# Shaping a minibinder for archaeal SecB

The target is the preprotein translocase subunit SecB from Archaea, or possibly one domain of it. Its binding site combines a largely hydrophobic helical surface, part of a strand and an extended loop.

Target sequence: MIVGDKITKVDAKRGKLKRGLKIETKPEITKISSEEIFAAGEKKEGALVDFTFNISYGKSGHINLEGSLFITGEDEELKQLQKEWKKNKKINDNVFPSLLNRIFEVGLITAIPLSKTLGLPVPLQLPRVNPKQ

Starting minibinder: SSEQRRQLRRAFKRVLRRYLPDVDLDFLDSDDPESLEIFYQLQVLVEINGDSPDVIEAFGEYGVSPDDTRQLLRQMRILIRYFRRNQ

Structure prediction before any mutation:
Amino acid sequence: MIVGDKITKVDAKRGKLKRGLKIETKPEITKISSEEIFAAGEKKEGALVDFTFNISYGKSGHINLEGSLFITGEDEELKQLQKEWKKNKKINDNVFPSLLNRIFEVGLITAIPLSKTLGLPVPLQLPRVNPKQ
Amino acid sequence: SSEQRRQLRRAFKRVLRRYLPDVDLDFLDSDDPESLEIFYQLQVLVEINGDSPDVIEAFGEYGVSPDDTRQLLRQMRILIRYFRRNQ
């Protein structure tokens, strides 16, 4: 269960705007570690999931974020999550979608006001049916 | 749950097909990480922006009029709320 989140670094820049910007958004989990979490006045062991959330506007700019998610759960589930990440850099299919959803929530809540401040478009890019052949 | 996520994606596909004929919507049929990234990007943008001018402009790049964008966003928000009810 994800019980907290934070952004720890913001690096954003506007370059020269050009028509037909290619926008790429790339979330990435970079580290999973043990973390003590305080809940109801008690220390409990949890997991910290470090991530990057990077939006590229090509030469027109970028919004690069670093952050963390705080996770609780059954001790054996948390140990298995950390073990699989340490061994294979992989996350269980039952857990990964919820982590990814939260990374987008935290990332876009932070990034969209920054894009407005910098005059960059909202980072929406959808695959085209007929890309250049 | 994964089943609820799949149901939401199928509902998204039906709505989006009406407005976005030039977009390849097959990412809504797959649990691949890259497909989920596109799905969550879209879902979260819809959830957090309302009908802001910036979002309307973004859909305008795909040929959707401002009025059609407002209708699309309303329908998608209804679907997202349905998925999340009874929490």
């Amino acid at each position: 269960m994800i019980v907290g989140d934070k952004i720890t670094k913001v690096d954003a820049k506007r370059g020269k705007l050009k028509r037909g910007l290619k926008i790429e958004t790339k979330p990435e989990i970079t580290k999973i570690s043990s973390e003590e979490i305080f809940a109801a006045g008690e220390k409990k062991e949890g997991a910290l999931v470090d991530f990057t959330f990077n939006i590229s506007y090509g030469k027109s700019g970028h919004i690069n974020l670093e952050g963390s998610l705080f996770i609780t759960g059954e001790d054996e589930e948390l140990k298995q999550l950390q073990k699989e990440w340490k061994k294979n850099k992989k996350i269980n299919d039952n857990v990964f979608p919820s982590l990814l959803n939260r990374i987008f929530e935290v990332g876009l809540i932070t990034a969209i006001p920054l894009s407005k401040t910098l005059g960059l478009p909202v980072p929406l890019q959808l695959p085209r049916v007929n890309p250049k052949q | 749950s994964s089943e609820q996520r799949r149901q939401l994606r199928r509902a998204f596909k039906r709505v989006l097909r009406r407005y976005l004929p030039d977009v390849d919507l097959d990412f809504l049929d797959s649990d691949d990480p890259e497909s989920l990234e596109i799905f969550y990007q879209l879902q979260v943008l819809v959830e957090i922006n309302g009908d802001s001018p910036d979002v309307i402009e973004a859909f305008g790049e795909y040929g959707v009029s401002p009025d059609d964008t407002r209708q699309l966003l309303r329908q998608m928000r209804i679907l997202i709320r349905y998925f999340r009810r009874n929490q």

Nothing here comes from measurement: all structures and outcomes are computed predictions. Each round alters the best design so far. Residues numbered up to 87 are the binder's unless marked as the target's, and higher numbers always belong to the target.

## The helical surface and neighbouring loop

Round 1. Does phenylalanine in place of Arg5, with isoleucine for Pro21, tryptophan for Pro33 and isoleucine for Phe59, compromise target recognition? The originals touch Pro97, Val129 (faintly), Phe96 and Leu124, respectively.

Prediction: Yes, severely. Trp33 adds Leu100 and target Pro27, but position 5 loses Pro97 and Ile59 only grazes Leu124. The losses may outweigh the new packing.

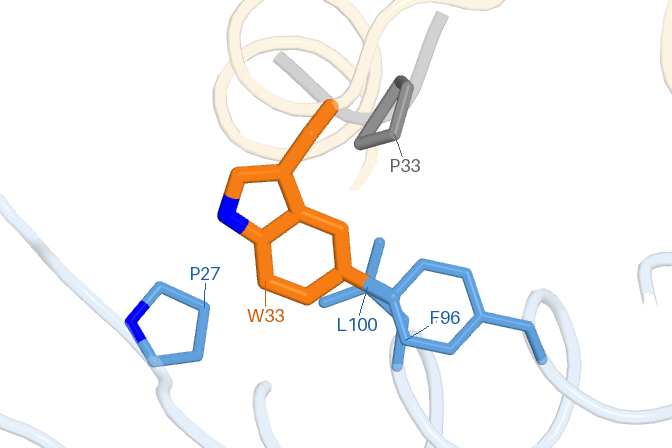
Tryptophan in place of Pro33 near target Pro27, Phe96 and Leu100, with the old side chain gray, the new orange and target residues blue. Dashes in these pictures mark polar contacts in a single prediction; the description keeps to bonds found in a majority of the models.

Round 2. Does glycine in place of Gln43, with phenylalanine for Tyr62, leave affinity intact? Gln43 grazes Asn101; Tyr62 lies against Leu124, Leu126 and Arg128 and hydrogen-bonds to Leu126's backbone.

Prediction: No, affinity drops sharply, and no reliable complex emerges. Phenylalanine cannot make that bond, and glycine may loosen the binder's second helix.

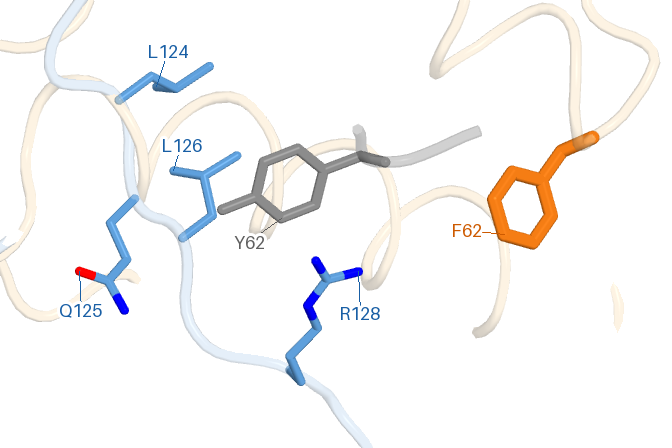
Phenylalanine in place of Tyr62, near target Leu124, Leu126 and Arg128.

Round 3. Would tyrosine in place of Phe27, histidine for Pro33, alanine for Val44 and arginine for Leu45 make binding worse or better? Phe27 touches Pro127, Pro33 touches Phe96, and the other two share Leu108.

Prediction: Much worse, with the binder's placement uncertain. Alanine removes packing surface, and arginine probably pushes charge into a hydrophobic patch.

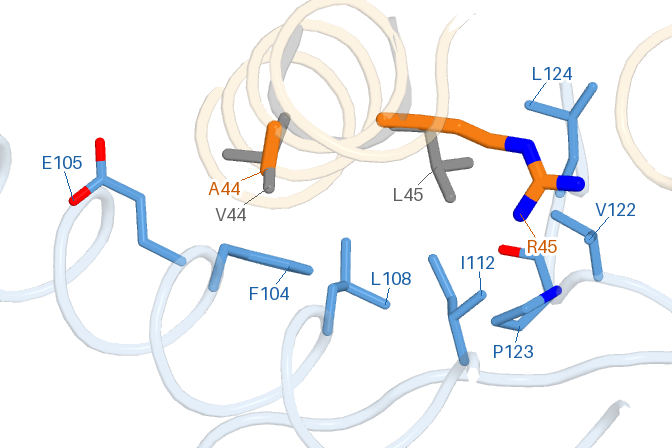
Arginine in place of Leu45 and alanine for Val44, near target Phe104, Leu108 and Leu124.

Round 4. Does tryptophan in place of Phe27, with leucine for Asp54, isoleucine for Ala58 and threonine for Tyr62, damage binding? The originals line the target loop at Pro127, Val122, Leu124 and Leu126, respectively.

Prediction: It does, badly, leaving no trustworthy arrangement. Threonine is probably too short to replace tyrosine, and the bulkier newcomers may crowd the loop.

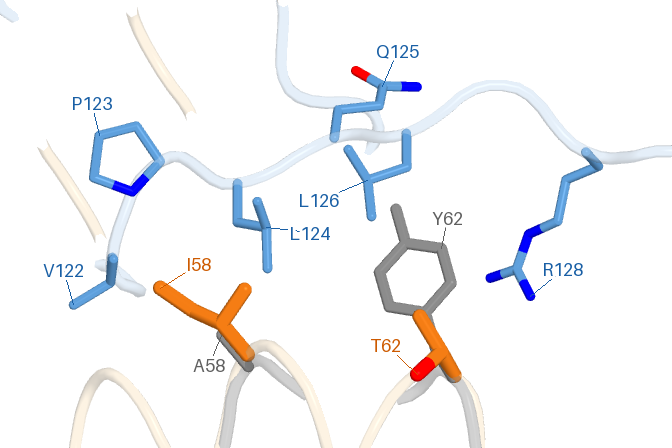
Threonine in place of Tyr62 and isoleucine for Ala58, near target Leu124 and Leu126.

Round 5. Does tryptophan in place of both Val23 and Tyr62, with glutamate for Leu45 and phenylalanine for Ile48, compromise recognition? The first pair touches Leu126, the second Leu108 and Ile112.

Prediction: Yes, greatly, and the docking is unresolved. Burying glutamate among hydrophobic side chains is one plausible cause.

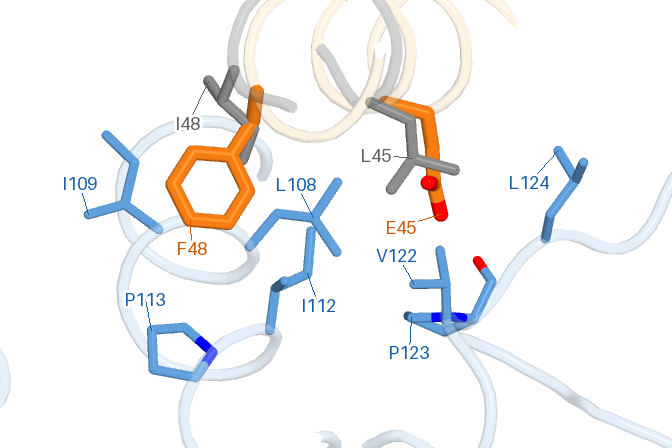
Glutamate in place of Leu45 and phenylalanine for Ile48, near target Leu108 and Ile112.

Round 6. Does valine in place of both Pro33 and Ala58, with tryptophan for Tyr62 and glutamine for Arg84, leave affinity intact? The first three touch Phe96, Leu124 and Leu126, respectively; Arg84 has no consistent partner.

Prediction: No, affinity falls steeply. No dependable contacts emerge, though extra bulk beside Leu124 may be responsible.

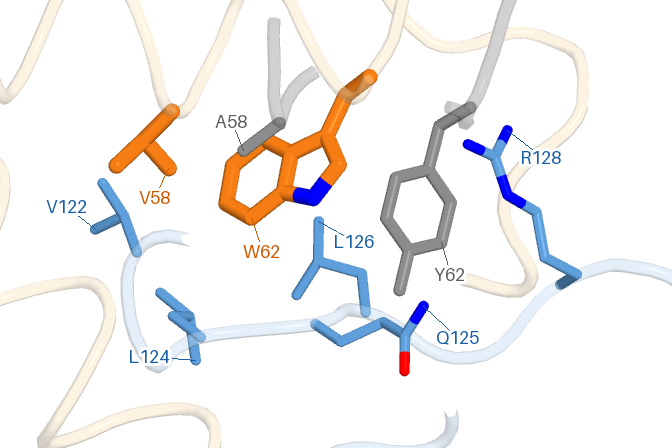
Tryptophan in place of Tyr62 and valine for Ala58, near target Leu124 and Leu126.

## Around Phe104 and the loop backbone

Round 7. Would serine in place of both Gln41 and Val44 make binding worse or better? Both touch Phe104; Gln41 also hydrogen-bonds to Gln125's backbone, while Val44 meets Glu105 and Leu108.

Prediction: Worse. The serines keep only Phe104 and seem too small to cover this surface, although Gln43 gains a hydrogen bond to Asn101.

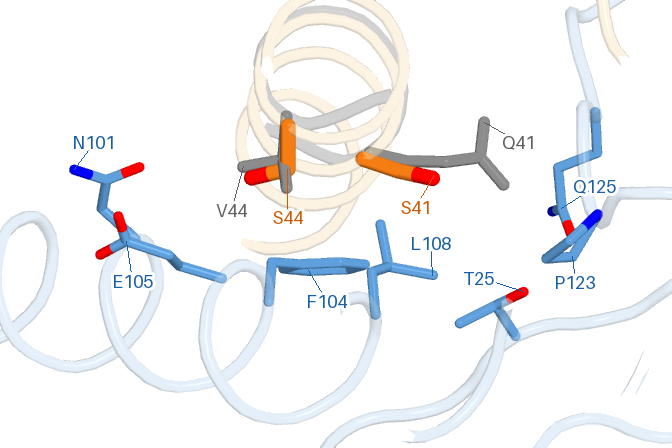
Serine in place of Gln41 and Val44, near target Phe104, Leu108 and Gln125.

Round 8. Does leucine in place of Val23, with tyrosine for Glu61, compromise recognition? Val23 rests on Leu126, and Glu61 brushes Arg128.

Prediction: Yes, severely. Yet Leu23 keeps Leu126 and adds Arg128, to which Tyr61's backbone hydrogen-bonds. These contacts do not explain the decline.

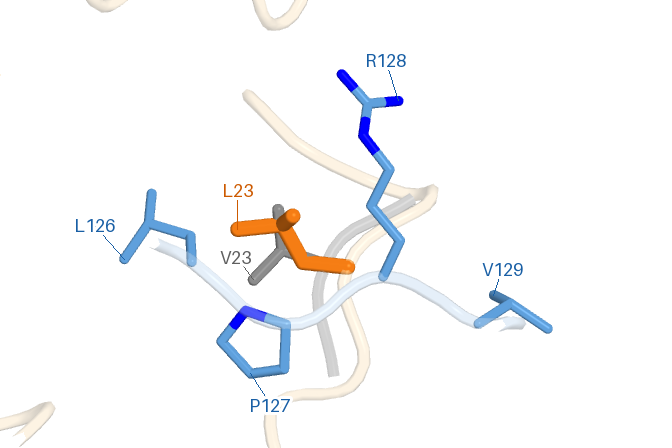
Leucine in place of Val23, near target Leu126 and Arg128.

Round 9. Does tyrosine in place of Asp24, with glutamine for Glu37, leave affinity intact? Asp24 touches Val129 and shares a backbone hydrogen bond with Pro127; Glu37 meets target Pro27, Leu100 and Phe104.

Prediction: No, affinity drops sharply. Gln37 keeps its packing, but the Pro127 bond disappears, as does the backbone bond between Asp22 and Val129. Disrupted pairing of the two loops is the likely cost.

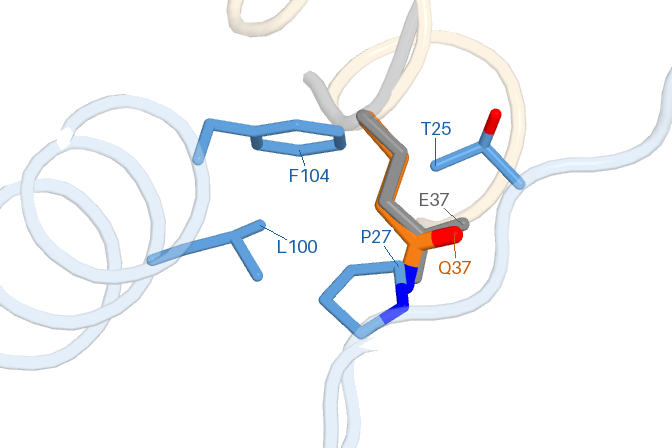
Glutamine in place of Glu37, near target Pro27, Leu100 and Phe104.

Round 10. Does glutamine in place of Asp24, with tryptophan for Gln41, leucine for Val44 and methionine for Phe59, damage binding? Asp24 pairs with Pro127, Gln41 and Val44 touch Phe104, and Phe59 touches Leu124.

Prediction: It does, heavily, and the binder cannot be placed reliably. Tryptophan may be too large for the space between Phe104 and the target loop.

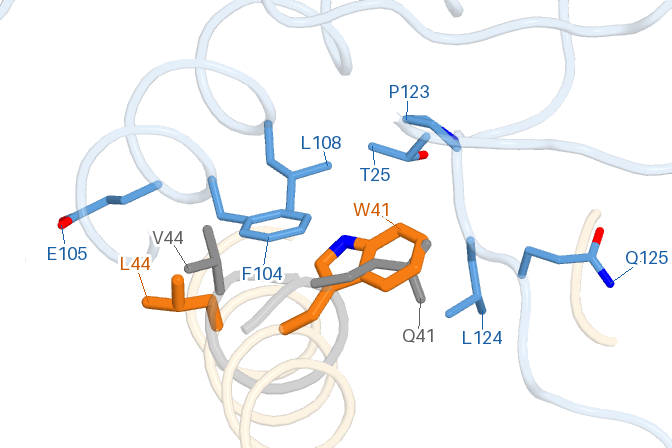
Tryptophan in place of Gln41 and leucine for Val44, near target Phe104 and Gln125.

Round 11. Would glutamate in place of Pro33, with asparagine for Gln41, make binding worse or better? Pro33 touches Phe96; Gln41 touches Phe104 and bonds to Gln125's backbone.

Prediction: Better, and both substitutions are carried forward. Both positions keep their packing, while Asn41 bonds to Pro123's backbone instead. The shorter amide may suit the loop, though Glu33 could also contribute.

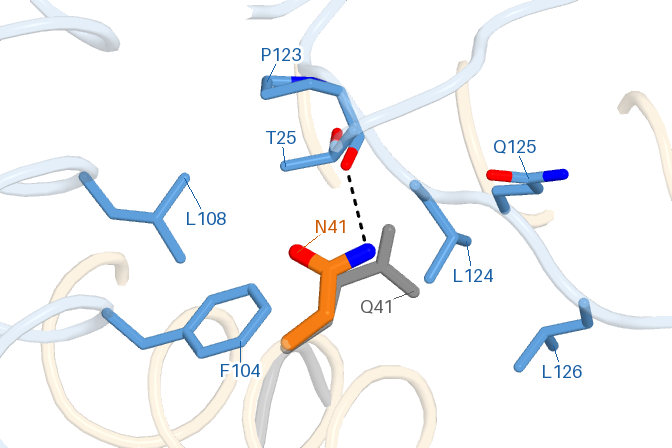
Asparagine in place of Gln41, near target Phe104, Pro123 and Gln125.

Round 12. Does asparagine in place of Glu37, with leucine for Asn49, damage binding? Glu37 now forms a salt bridge with target Lys26 alongside its earlier packing; Asn49 grazes Ile112.

Prediction: It does; binding suffers. Leu49 settles against Ile112, but Ile48 loses that contact, and Asn37 gives up the salt bridge and Leu100. The exchange appears unfavorable overall.

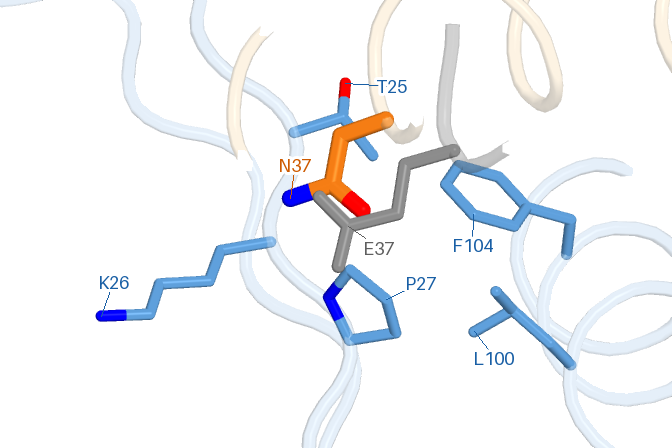
Asparagine in place of Glu37, near target Lys26, Pro27 and Leu100.

Round 13. Does phenylalanine in place of Leu20, with glutamine for Tyr62, compromise recognition? Leu20 brushes Leu126; Tyr62 bonds to its backbone and also touches Leu124 and Arg128.

Prediction: Yes, greatly. Phe20 finds no stable partner, Gln62 merely rests on Leu126, and Asp22 and Asp24 lose their backbone bonds. Tyrosine may help position the target loop for that pairing.

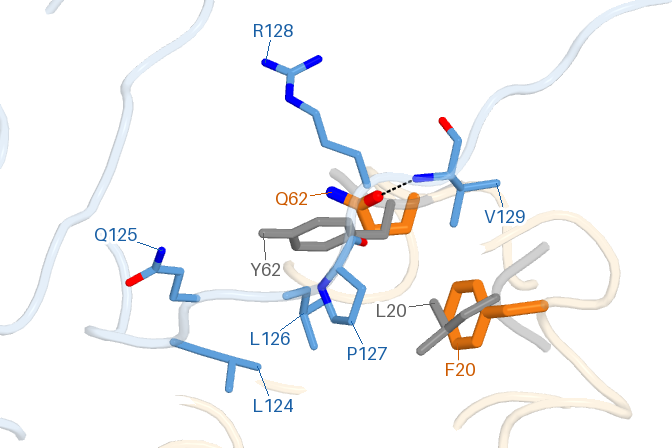
Glutamine in place of Tyr62 and phenylalanine for Leu20, near target Leu126 and Arg128.

## The Leu108 and Leu124 patch and its borders

Round 14. Does serine in place of Leu45, with arginine for Glu61, leave affinity intact? Leu45 nestles among Leu108, Ile112, Val122, Pro123 and Leu124; Glu61's backbone now bonds to Arg128.

Prediction: No, affinity falls steeply. Both replacements only skim the target, and that bond is lost. Serine probably leaves a hydrophobic hollow unfilled.

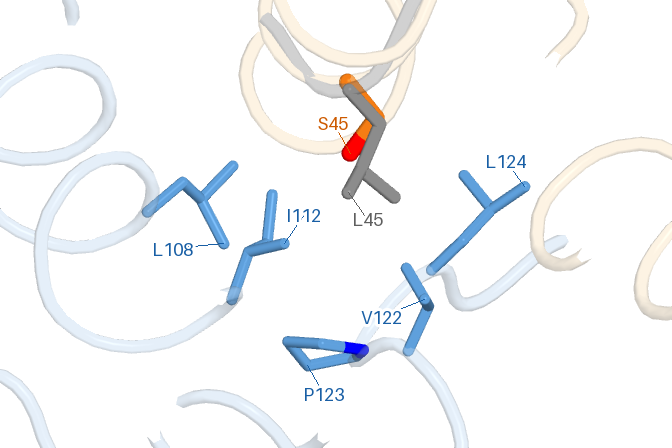
Serine in place of Leu45, near target Leu108, Ile112 and Leu124.

Round 15. Would glycine in place of Arg5, phenylalanine for Ile38, valine for Leu45 and leucine for Val55 make binding worse or better? The originals touch Pro97, Pro127, that hollow and Val122, respectively.

Prediction: Much worse. Phe38 adds Leu126, but Gly5 loses Pro97, Val45 keeps only Leu124, and Leu55 makes glancing contact. Asp22 and Asp24 lose their backbone bonds, suggesting a displaced loop.

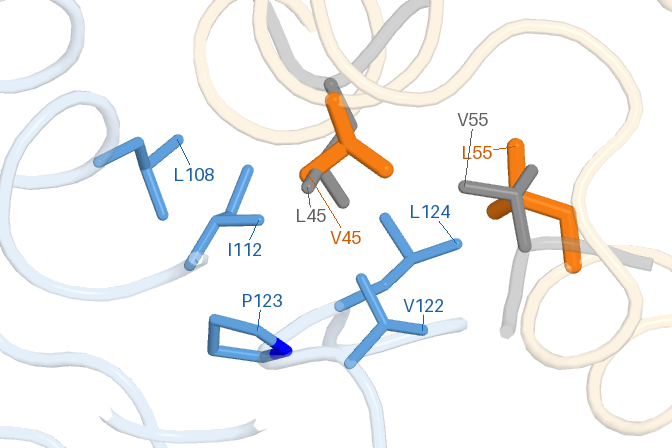
Valine in place of Leu45 and leucine for Val55, near target Val122 and Leu124.

Round 16. Does asparagine in place of Glu37, with tyrosine for Val44, valine for Leu45 and glutamate for Asp54, damage binding? Glu37 and Asp54 form salt bridges with target Lys26 and Lys116, respectively. Val44 touches Phe104, Glu105 and Leu108, and Leu45 fills the hollow.

Prediction: It doesn't; binding improves, and all four are carried forward. Tyr44 keeps valine's partners and adds packing and a hydrogen bond with Asn101. Both salt bridges go, although Asn37 touches Phe104 and target Pro27, and Glu54 touches Lys116. Val45 keeps only Val122. Tyr44 plausibly offsets these losses, but its effect is not isolated.

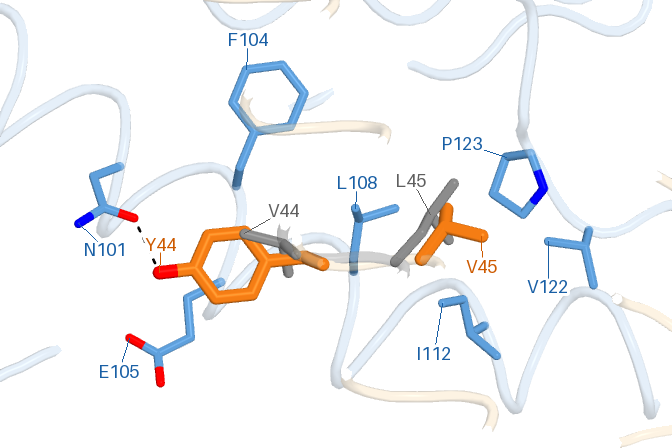
Tyrosine in place of Val44 and valine for Leu45, near target Asn101, Phe104 and Val122.

Round 17. Does threonine in place of Asp24, with asparagine for Glu33, valine for Ile48 and phenylalanine for Tyr62, compromise recognition? The originals' partners include Pro127, Phe96, Leu108 and Leu126, respectively.

Prediction: Yes, severely. Most contacts persist and new hydrogen bonds appear, but Thr24 loses Val129, Val48 loses Leu108, and Phe62 cannot bond to Leu126's backbone. The missing hydroxyl is again a suspect.

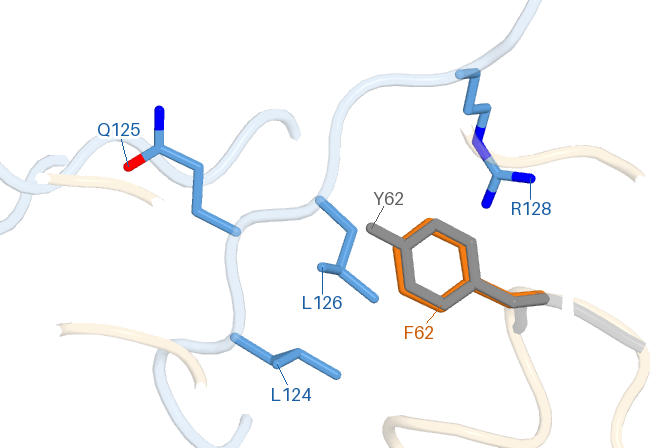
Phenylalanine in place of Tyr62, near target Leu124, Leu126 and Arg128.

Round 18. Does phenylalanine in place of Tyr44, with leucine for Glu54, leave affinity intact? Tyr44 covers the target helix and bonds to Asn101; Glu54 touches Lys116.

Prediction: No, affinity drops sharply. The packing survives, but the Asn101 bond vanishes, as does the negative charge beside Lys116. Either loss could be responsible.

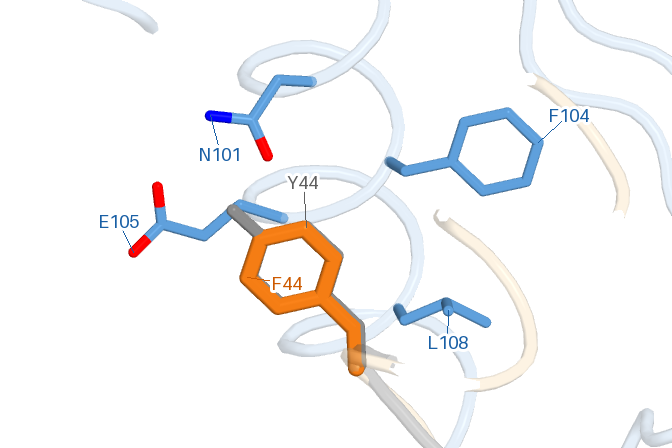
Phenylalanine in place of Tyr44, near target Asn101, Phe104 and Leu108.

## The whole interface

The best design comes from round 16 and is predicted to bind far better than the start. It carries Glu33, Asn37, Asn41, Tyr44, Val45 and Glu54.

Final sequence: SSEQRRQLRRAFKRVLRRYLPDVDLDFLDSDDEESLNIFYNLQYVVEINGDSPEVIEAFGEYGVSPDDTRQLLRQMRILIRYFRRNQ

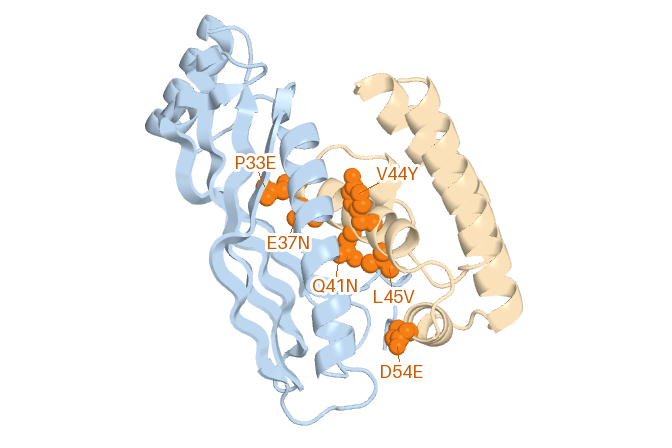
The final complex, with the target pale blue, the binder pale orange and side chains that differ from the start as orange spheres.

Because the substitutions come in groups, preferences at single positions are inferences. On the target's helical surface, the predictions favor tyrosines at binder positions 40 and 44, combining packing around Phe104 with hydrogen bonds, and isoleucine at 48 against Leu108, Ile109 and Ile112. They also favor a short amide at 41, a nonpolar side chain at 45 and an acidic one at 54, near Lys116.

Along the target loop, they favor keeping the backbone pairing of Asp22 and Asp24, the packing of Ala58 and Phe59 against Leu124, and both the ring and hydroxyl of Tyr62. They disfavor charge or serine at 45, very small side chains at 44, extra bulk at 41 or 58, and every replacement tried for Asp24 or Tyr62.